The target was a CRM domain-containing protein: MPDRLTASQRAHLRSLAHDQDPLIHVGKEGLTEAVEQAIAEAFNTRELVTIRVLDNAPRDVRDLAEAVAGALDDVRVVETRGGTALLYRPHPDDPEITLPEAATN

The starting binder was a nanobody (VHH), numbered sequentially along its chain: EVQLVESGGRLVRTGGSLRLSCAASGRTDSLRLAGWFRQAPGKEREVVAAIRLRIGKTWHADFVKGRFTISRDNAKNTVYLQMNSLKPEDTAVYYCAARTPLQYSLDDYYWGQGTQVTVSS

This is the structural model for those sequences.
């Protein structure tokens, strides 16, 4: 499994998604199988997905985003901001996004 | 620029079949994803099916699986939606949509004008 995204990679992904409206809302039921499936299906047509965690959700946005990344293959949390989280999954067969190289020293 | 024109929508009986077409013209070589959306009166527009134009991989929403099939003819720059076993709840305006890489807002997709499908009991 790919490891962590670097700061420059996160900045690149954030820039690509800055106008994206949240596609999935997570409410009081939290991270259900239906929510997991909706997020997985969104990745069929895109590599960046913004979710909205509603105030009545049982977990905060960071915890819920990490739970999603743990439940789905090759999904990483790019950032959380307010009640939203940006998730990234490269398409396995038709990737669109090229990440900047990780810094080495 | 890209123009999308849908055709094929009409009135059909429950259990019937219909094939929608979406012809693309203009700078179509940059398109990465194409698909079909539908909008019934009083409802939000919802995705029905999509196809990744470089590799031909398709995806269908659960509510149409086994009944609808998206396909393409690259020579004609045309995407199709074969609709079988139609039900009254499939009644909607069907829209063709397409995007270039890295377009994640629906506002940035190219949209057709829509074609009405009506399924009577």

Every structure here was modelled, and every verdict on binding is a prediction drawn from those models rather than a measurement.

The first trial, L33W/Y104H, weakened the modelled interaction, so the starting nanobody remained the working design. Leu33 in CDR1 had rested against target Thr45, while Tyr104 in CDR3 had lain against target Arg46 and Leu48, its backbone hydrogen-bonded to Arg46. The variant could not be placed reliably on the target. Tryptophan may have been too bulky, or histidine too small and polar, but the two effects could not be separated.

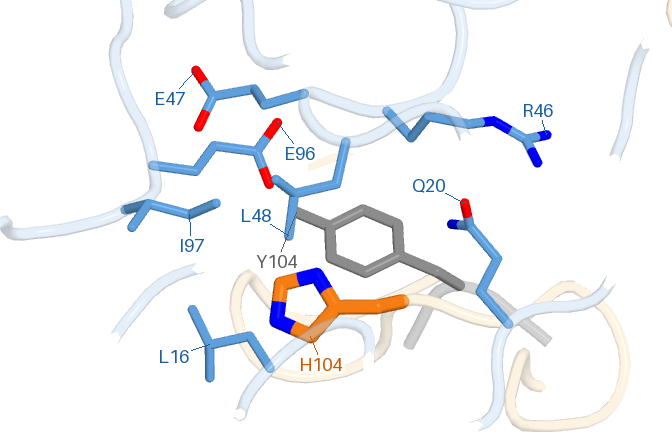
Y104H near target Arg46 and Leu48, with the old side chain gray, the new one orange and target residues blue. Here and below, any dashes link polar atoms that lie close in one sampled model; the description keeps to bonds found in a majority of the models.

R32N/L33Q, both in CDR1, was expected to be a weaker binder and was set aside. Binder Arg32 had formed a salt bridge with target Asp94, hydrogen-bonded to the backbone of Pro95 and leaned on Glu96. Asparagine lacks the charge and reach that suit this acidic loop, and glutamine put a polar amide where leucine had met target Thr45. No dependable bound structure emerged to show which mattered.

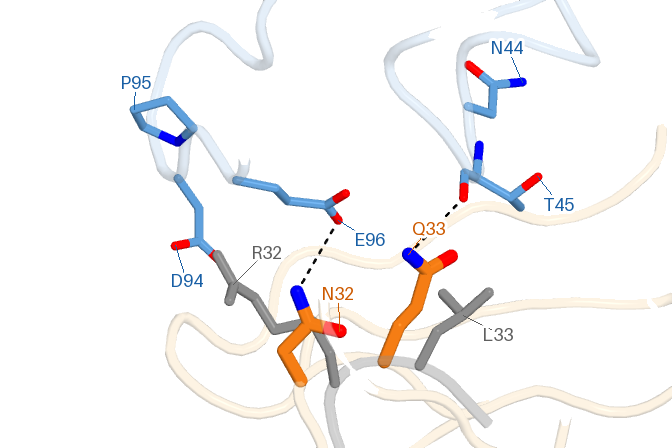
R32N/L33Q beside target Thr45, Asp94, Pro95 and Glu96.

With R32N/Y104H, the modelled interaction again got weaker, and the working design stood. Binder Leu33 was untouched this time, yet the binding geometry was still uncertain. Giving up the charge facing target Asp94 and the larger ring against target Arg46 and Leu48 was a plausible cause, although neither mutation was tested alone.

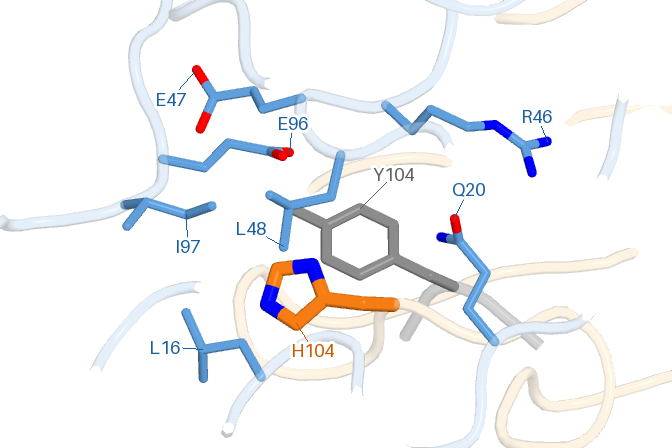
Y104H among target Arg46, Glu47 and Leu48.

R54G/R99L gave a weaker modelled interaction and was dropped. Arg54 in CDR2 had paired with target Asp94, and Arg99 in CDR3 had paired with target Glu96 while hydrogen-bonding to the backbone of Thr45. Arg99 thus tied a target helix to the acidic loop. The variant's position was unresolved, but neither glycine nor leucine could have supplied those side-chain bonds.

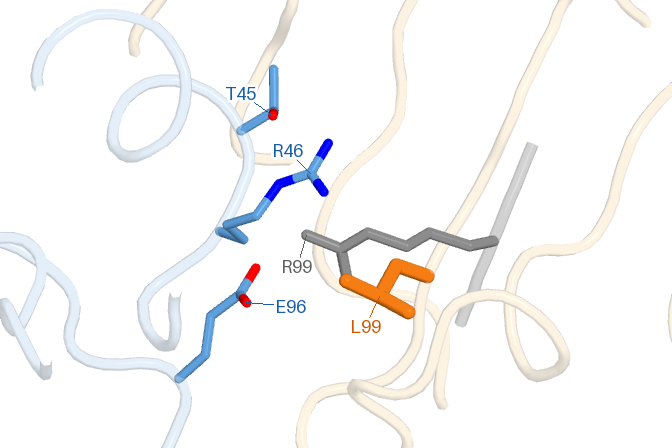
R99L with target Thr45, Arg46 and Glu96.

The CDR2 variant R52H/K57R was expected to bind more weakly than the working design. Binder Arg52 had made salt bridges with target Asp94 and Glu96 and hydrogen bonds to His91 and the Asn44 backbone. Binder Lys57 had paired with target Asp93. A short, mostly neutral histidine seemed unlikely to span the Arg52 network, whereas arginine at 57 at least preserved the charge. Without a trustworthy complex, however, neither mutation could be cleared, and neither was kept.

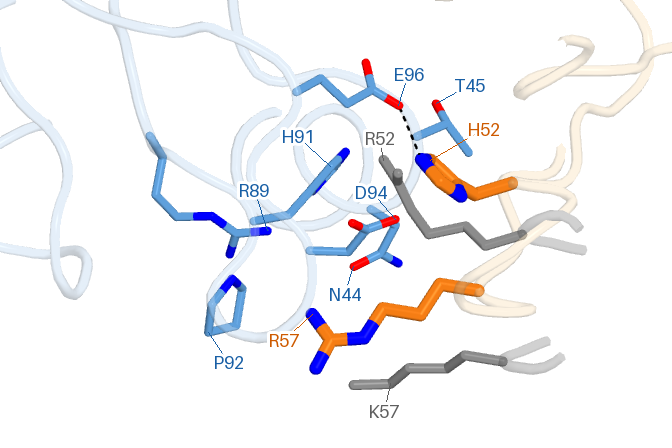
R52H/K57R near target Asn44, His91, Asp94 and Glu96.

R54S, made alone, left the modelled interaction essentially unchanged. The salt bridge from binder Arg54 to target Asp94 gave way to a hydrogen bond from serine to the same residue. Positive charge therefore appeared dispensable here, perhaps because binder Arg32 and Arg52 already paired with that carboxylate. The working design kept its arginine.

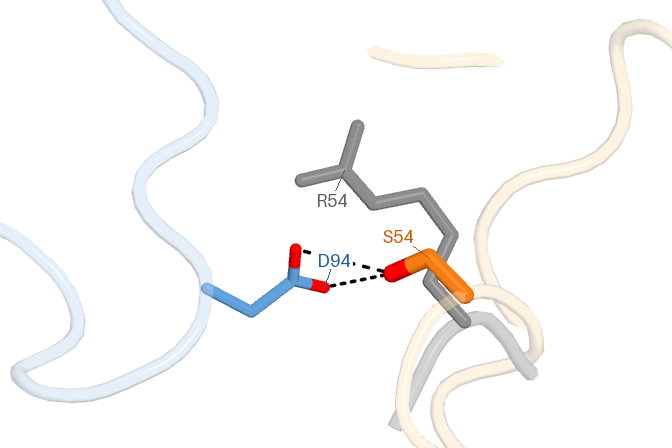
R54S beside target Asp94.

The modelled interaction got weaker with R54I/P101H, which was not carried forward. Unlike arginine or serine, isoleucine at binder position 54 had no polar group to offer target Asp94. Pro101 in CDR3 had only grazed target Glu96, but its rigid ring may have helped shape the binder's loop. The variant had no well-defined placement, so both explanations stayed open.

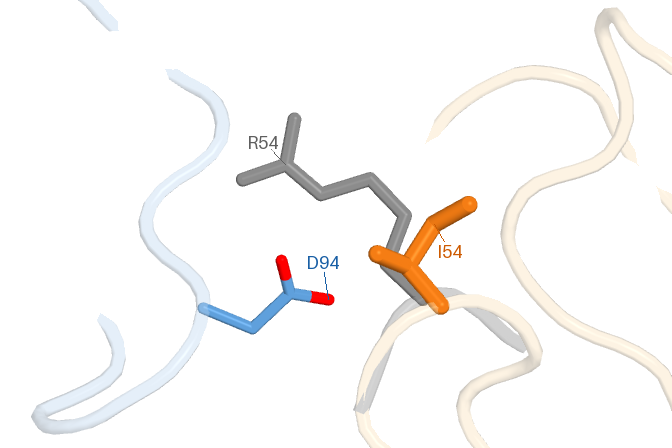
R54I near target Asp94, with the variant laid onto the earlier design's pose.

I55L/Y104N was predicted to make a weaker binder and was also left behind. Ile55 in CDR2 had nestled against target Asp93 and Asp94, and leucine, though equal in size, branches differently. Asparagine at binder position 104 gave up the aromatic surface that had met target Arg46 and Leu48. Poorer packing at either site was possible, but the model was too uncertain to show it.

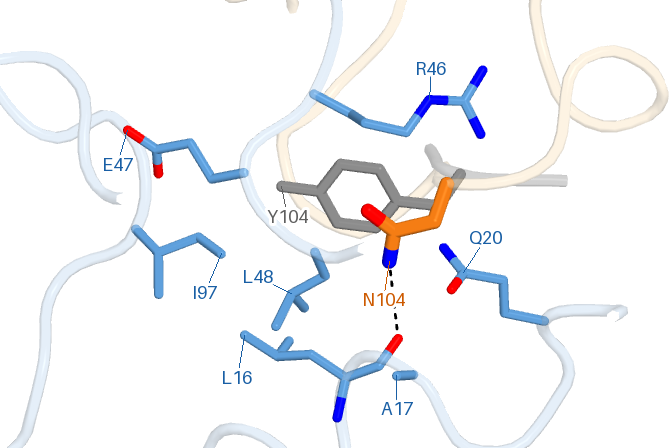
Y104N near target Leu16, Gln20, Arg46 and Leu48.

In CDR3, L102K/Y109R weakened the modelled interaction, leaving the working design as it was. Binder Leu102 had packed against target Glu96 and Ile97, with a hydrogen bond from its backbone to Glu96, while binder Tyr109 had just brushed target Arg46. No reliable complex was obtained. Lysine may have been a poor neighbor for Ile97, or the new arginine may have been repelled by Arg46. Extra positive charge was evidently no general remedy, even near an acidic loop.

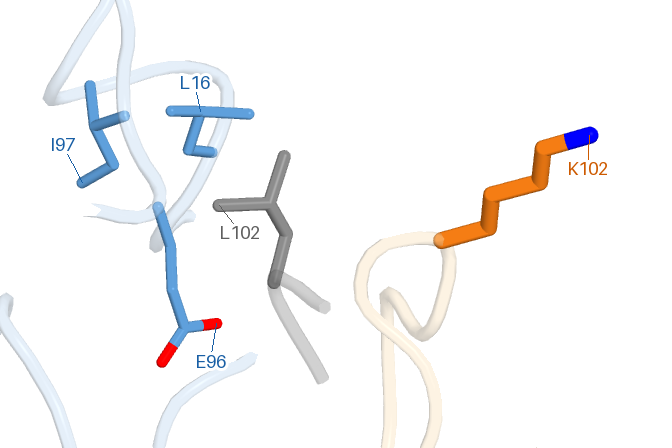
L102K near target Leu16, Glu96 and Ile97, with the variant laid onto the earlier design's pose.

W59S/L102N strengthened the modelled interaction and became the working design. Trp59 in CDR2 had lain against Glu41 and Asn44 on a target helix, and serine kept only the Asn44 contact. Binder Asn102 retained the backbone hydrogen bond and packing with target Glu96 but lost Ile97, while binder Tyr104 gained a contact with target Leu16. Removing the bulky indole may have let the nanobody settle differently, but this trial could not divide the credit.

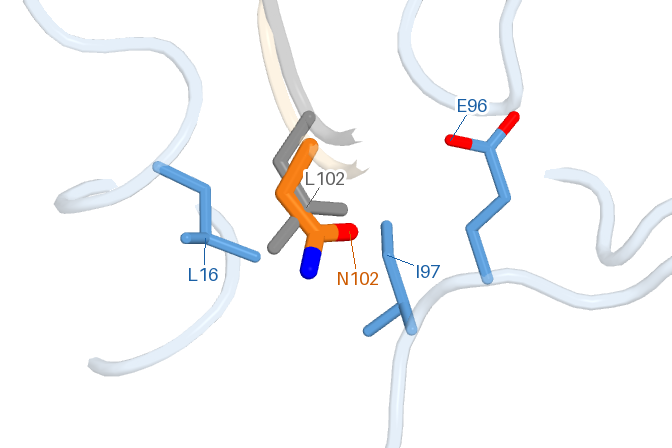
L102N with target Leu16, Glu96 and Ile97.

Adding R54N/T100R was expected to give a stronger binder still, and both mutations were kept. In the preceding design, binder Arg54 had come to touch target Asp94 only lightly, whereas the shorter asparagine hydrogen-bonded to it. The backbone of framework Asp62 also gained a hydrogen bond to target Glu41. Neither threonine nor arginine at CDR3 position 100 held a steady contact, so any contribution there, whether from loop shape or long-range attraction, went unexplained by the contacts.

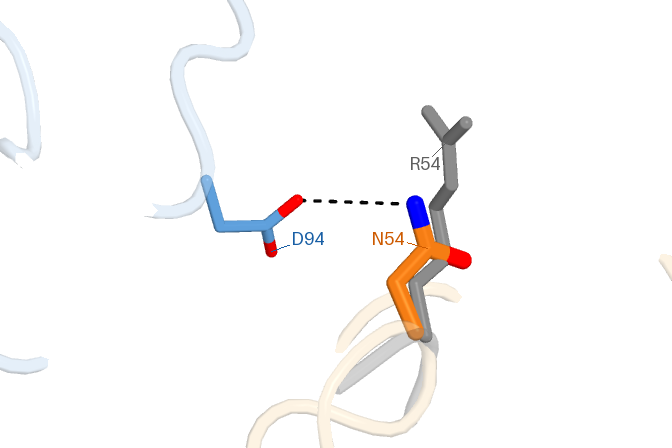
R54N beside target Asp94.

R32Y/R52H made the modelled interaction much weaker and was rejected. Binder Tyr32 still lay against target Glu96 and hydrogen-bonded to the Asp94 backbone, and binder His52 still reached target His91 and the Asn44 backbone. All the salt bridges from these positions to Asp94 and Glu96 were gone, however, as was the hydrogen bond to His91. New contacts elsewhere, including a hydrogen bond from binder Tyr104 to target Glu96, did not compensate. This suggested that the acidic loop needed charged partners at one or both positions.

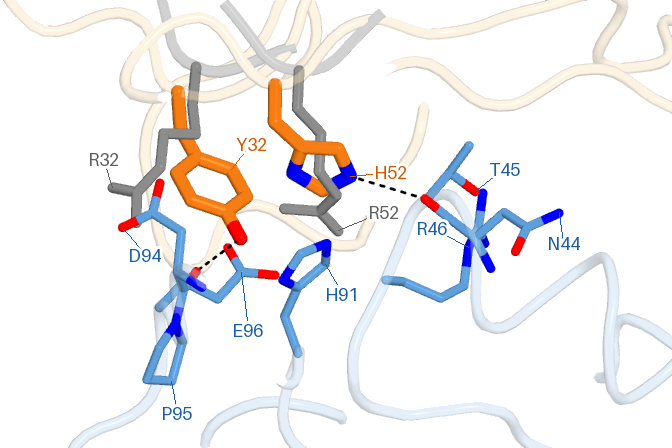
R32Y/R52H near target Asn44, His91, Asp94 and Glu96.

A50T/R99E was expected to be a far weaker binder and was not retained. Ala50 in CDR2 had scarcely reached target Thr45, and threonine added a branched side chain there. Glutamate at binder position 99 reversed the charge that had paired with target Glu96 and could not donate arginine's hydrogen bond to the Thr45 backbone. Repulsion was a reasonable inference, though the variant could not be positioned with confidence and threonine may have contributed.

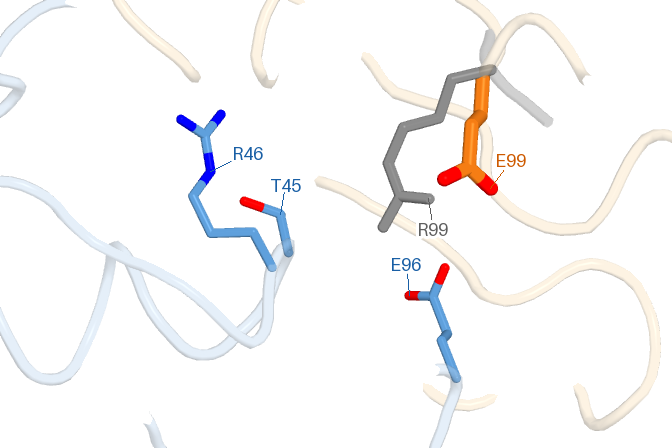
R99E near target Thr45, Arg46 and Glu96, with the variant laid onto the earlier design's pose.

After L33P/N102E, the modelled interaction was much weaker, and the working design was unchanged. Proline replaced the binder leucine that touched target Thr45 and may have distorted CDR1. Binder Asn102 had been hydrogen-bonding with target Glu96 through both backbone and side chain, so glutamate there would have brought like charges together. No convincing bound arrangement was available to check either idea.

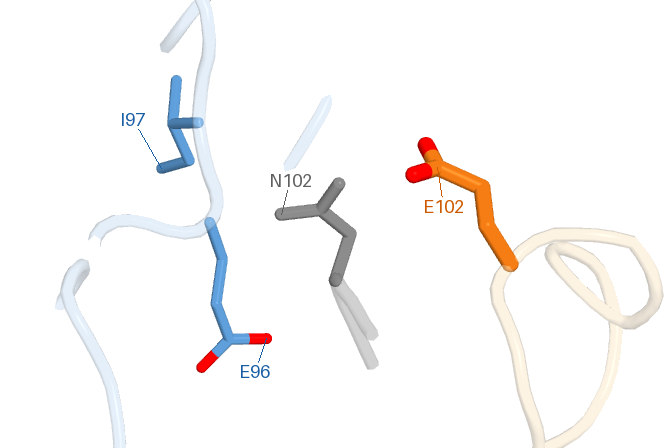
N102E near target Glu96 and Ile97, with the variant laid onto the earlier design's pose.

L33N/P101L was predicted to bind far more weakly and was discarded. It exchanged the binder's nonpolar contact with target Thr45 for a polar amide and removed the CDR3 proline that skimmed target Glu96. Lost packing or a looser loop could have been responsible, but the variant's placement was too doubtful for contacts to explain the result.

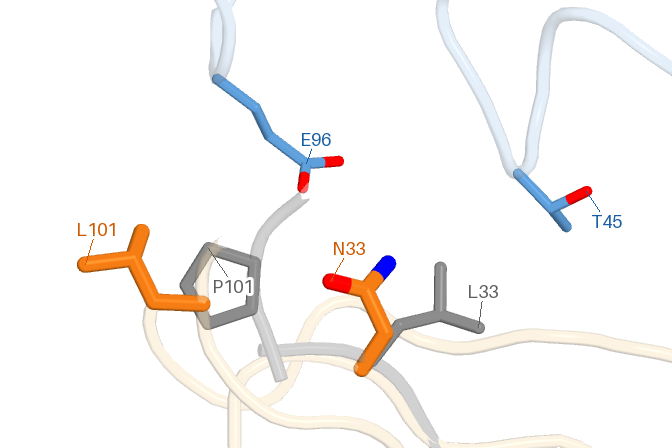
L33N/P101L near target Thr45 and Glu96, with the variant laid onto the earlier design's pose.

The single mutation N102L made the modelled interaction stronger and was kept. Binder Leu102 gave up asparagine's side-chain hydrogen bond but retained the backbone one to target Glu96, and it packed against target Arg46, Glu47, Glu96 and Ile97. Nearby, binder Gln103 gained a hydrogen bond to target Thr98, and binder Leu106 settled against target Leu16 and Ala17. Binder Tyr104 let go of target Leu16, Gln20 and Arg46. Nonpolar packing thus appeared to suit position 102 better than an amide did. This also hinted that the earlier W59S/L102N gain came from the serine, although the background had since changed.

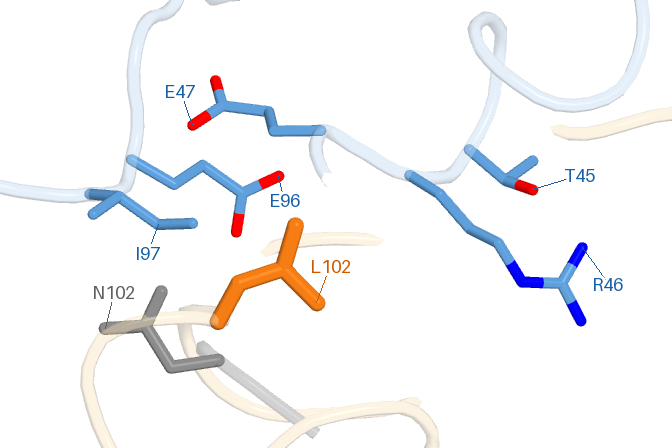
N102L among target Arg46, Glu47, Glu96 and Ile97.

The best design overall differed from the start by R54N/W59S/T100R, with leucine restored at 102. It was expected to be a much stronger binder than the starting nanobody, and its interface was predicted with moderate confidence.

Its sequence was: EVQLVESGGRLVRTGGSLRLSCAASGRTDSLRLAGWFRQAPGKEREVVAAIRLNIGKTSHADFVKGRFTISRDNAKNTVYLQMNSLKPEDTAVYYCAARRPLQYSLDDYYWGQGTQVTVSS

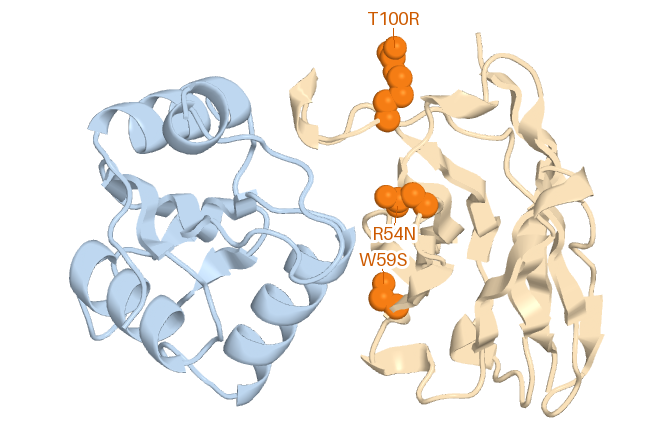
The whole final complex, with the target pale blue, the binder pale orange and side chains that differ from the start as orange spheres.

The predictions favored a binder that met the target's acidic loop with well-placed positive side chains. Binder Arg32, Arg52 and Arg99 paired with target Asp94 or Glu96 while also hydrogen-bonding to the target backbone, and binder Lys57 paired with target Asp93. At binder position 54, a small hydrogen-bond donor was enough. Around this polar center, the favored design used nonpolar packing from Leu33, Ile55, Leu102 and Leu106, with Leu102 the only one supported by a single mutation. It also set a small Ser59 against target Asn44, Gln103 against target Thr98 and Asp107 in a salt bridge with target Arg46.

The predictions disfavored variants that removed the binder's arginines at 32, 52 or 99, put either charge at 102, or replaced Leu33, Pro101 or, in the starting design, Tyr104. All of these warnings came from paired mutations, so they applied more firmly to the combinations than to any one residue.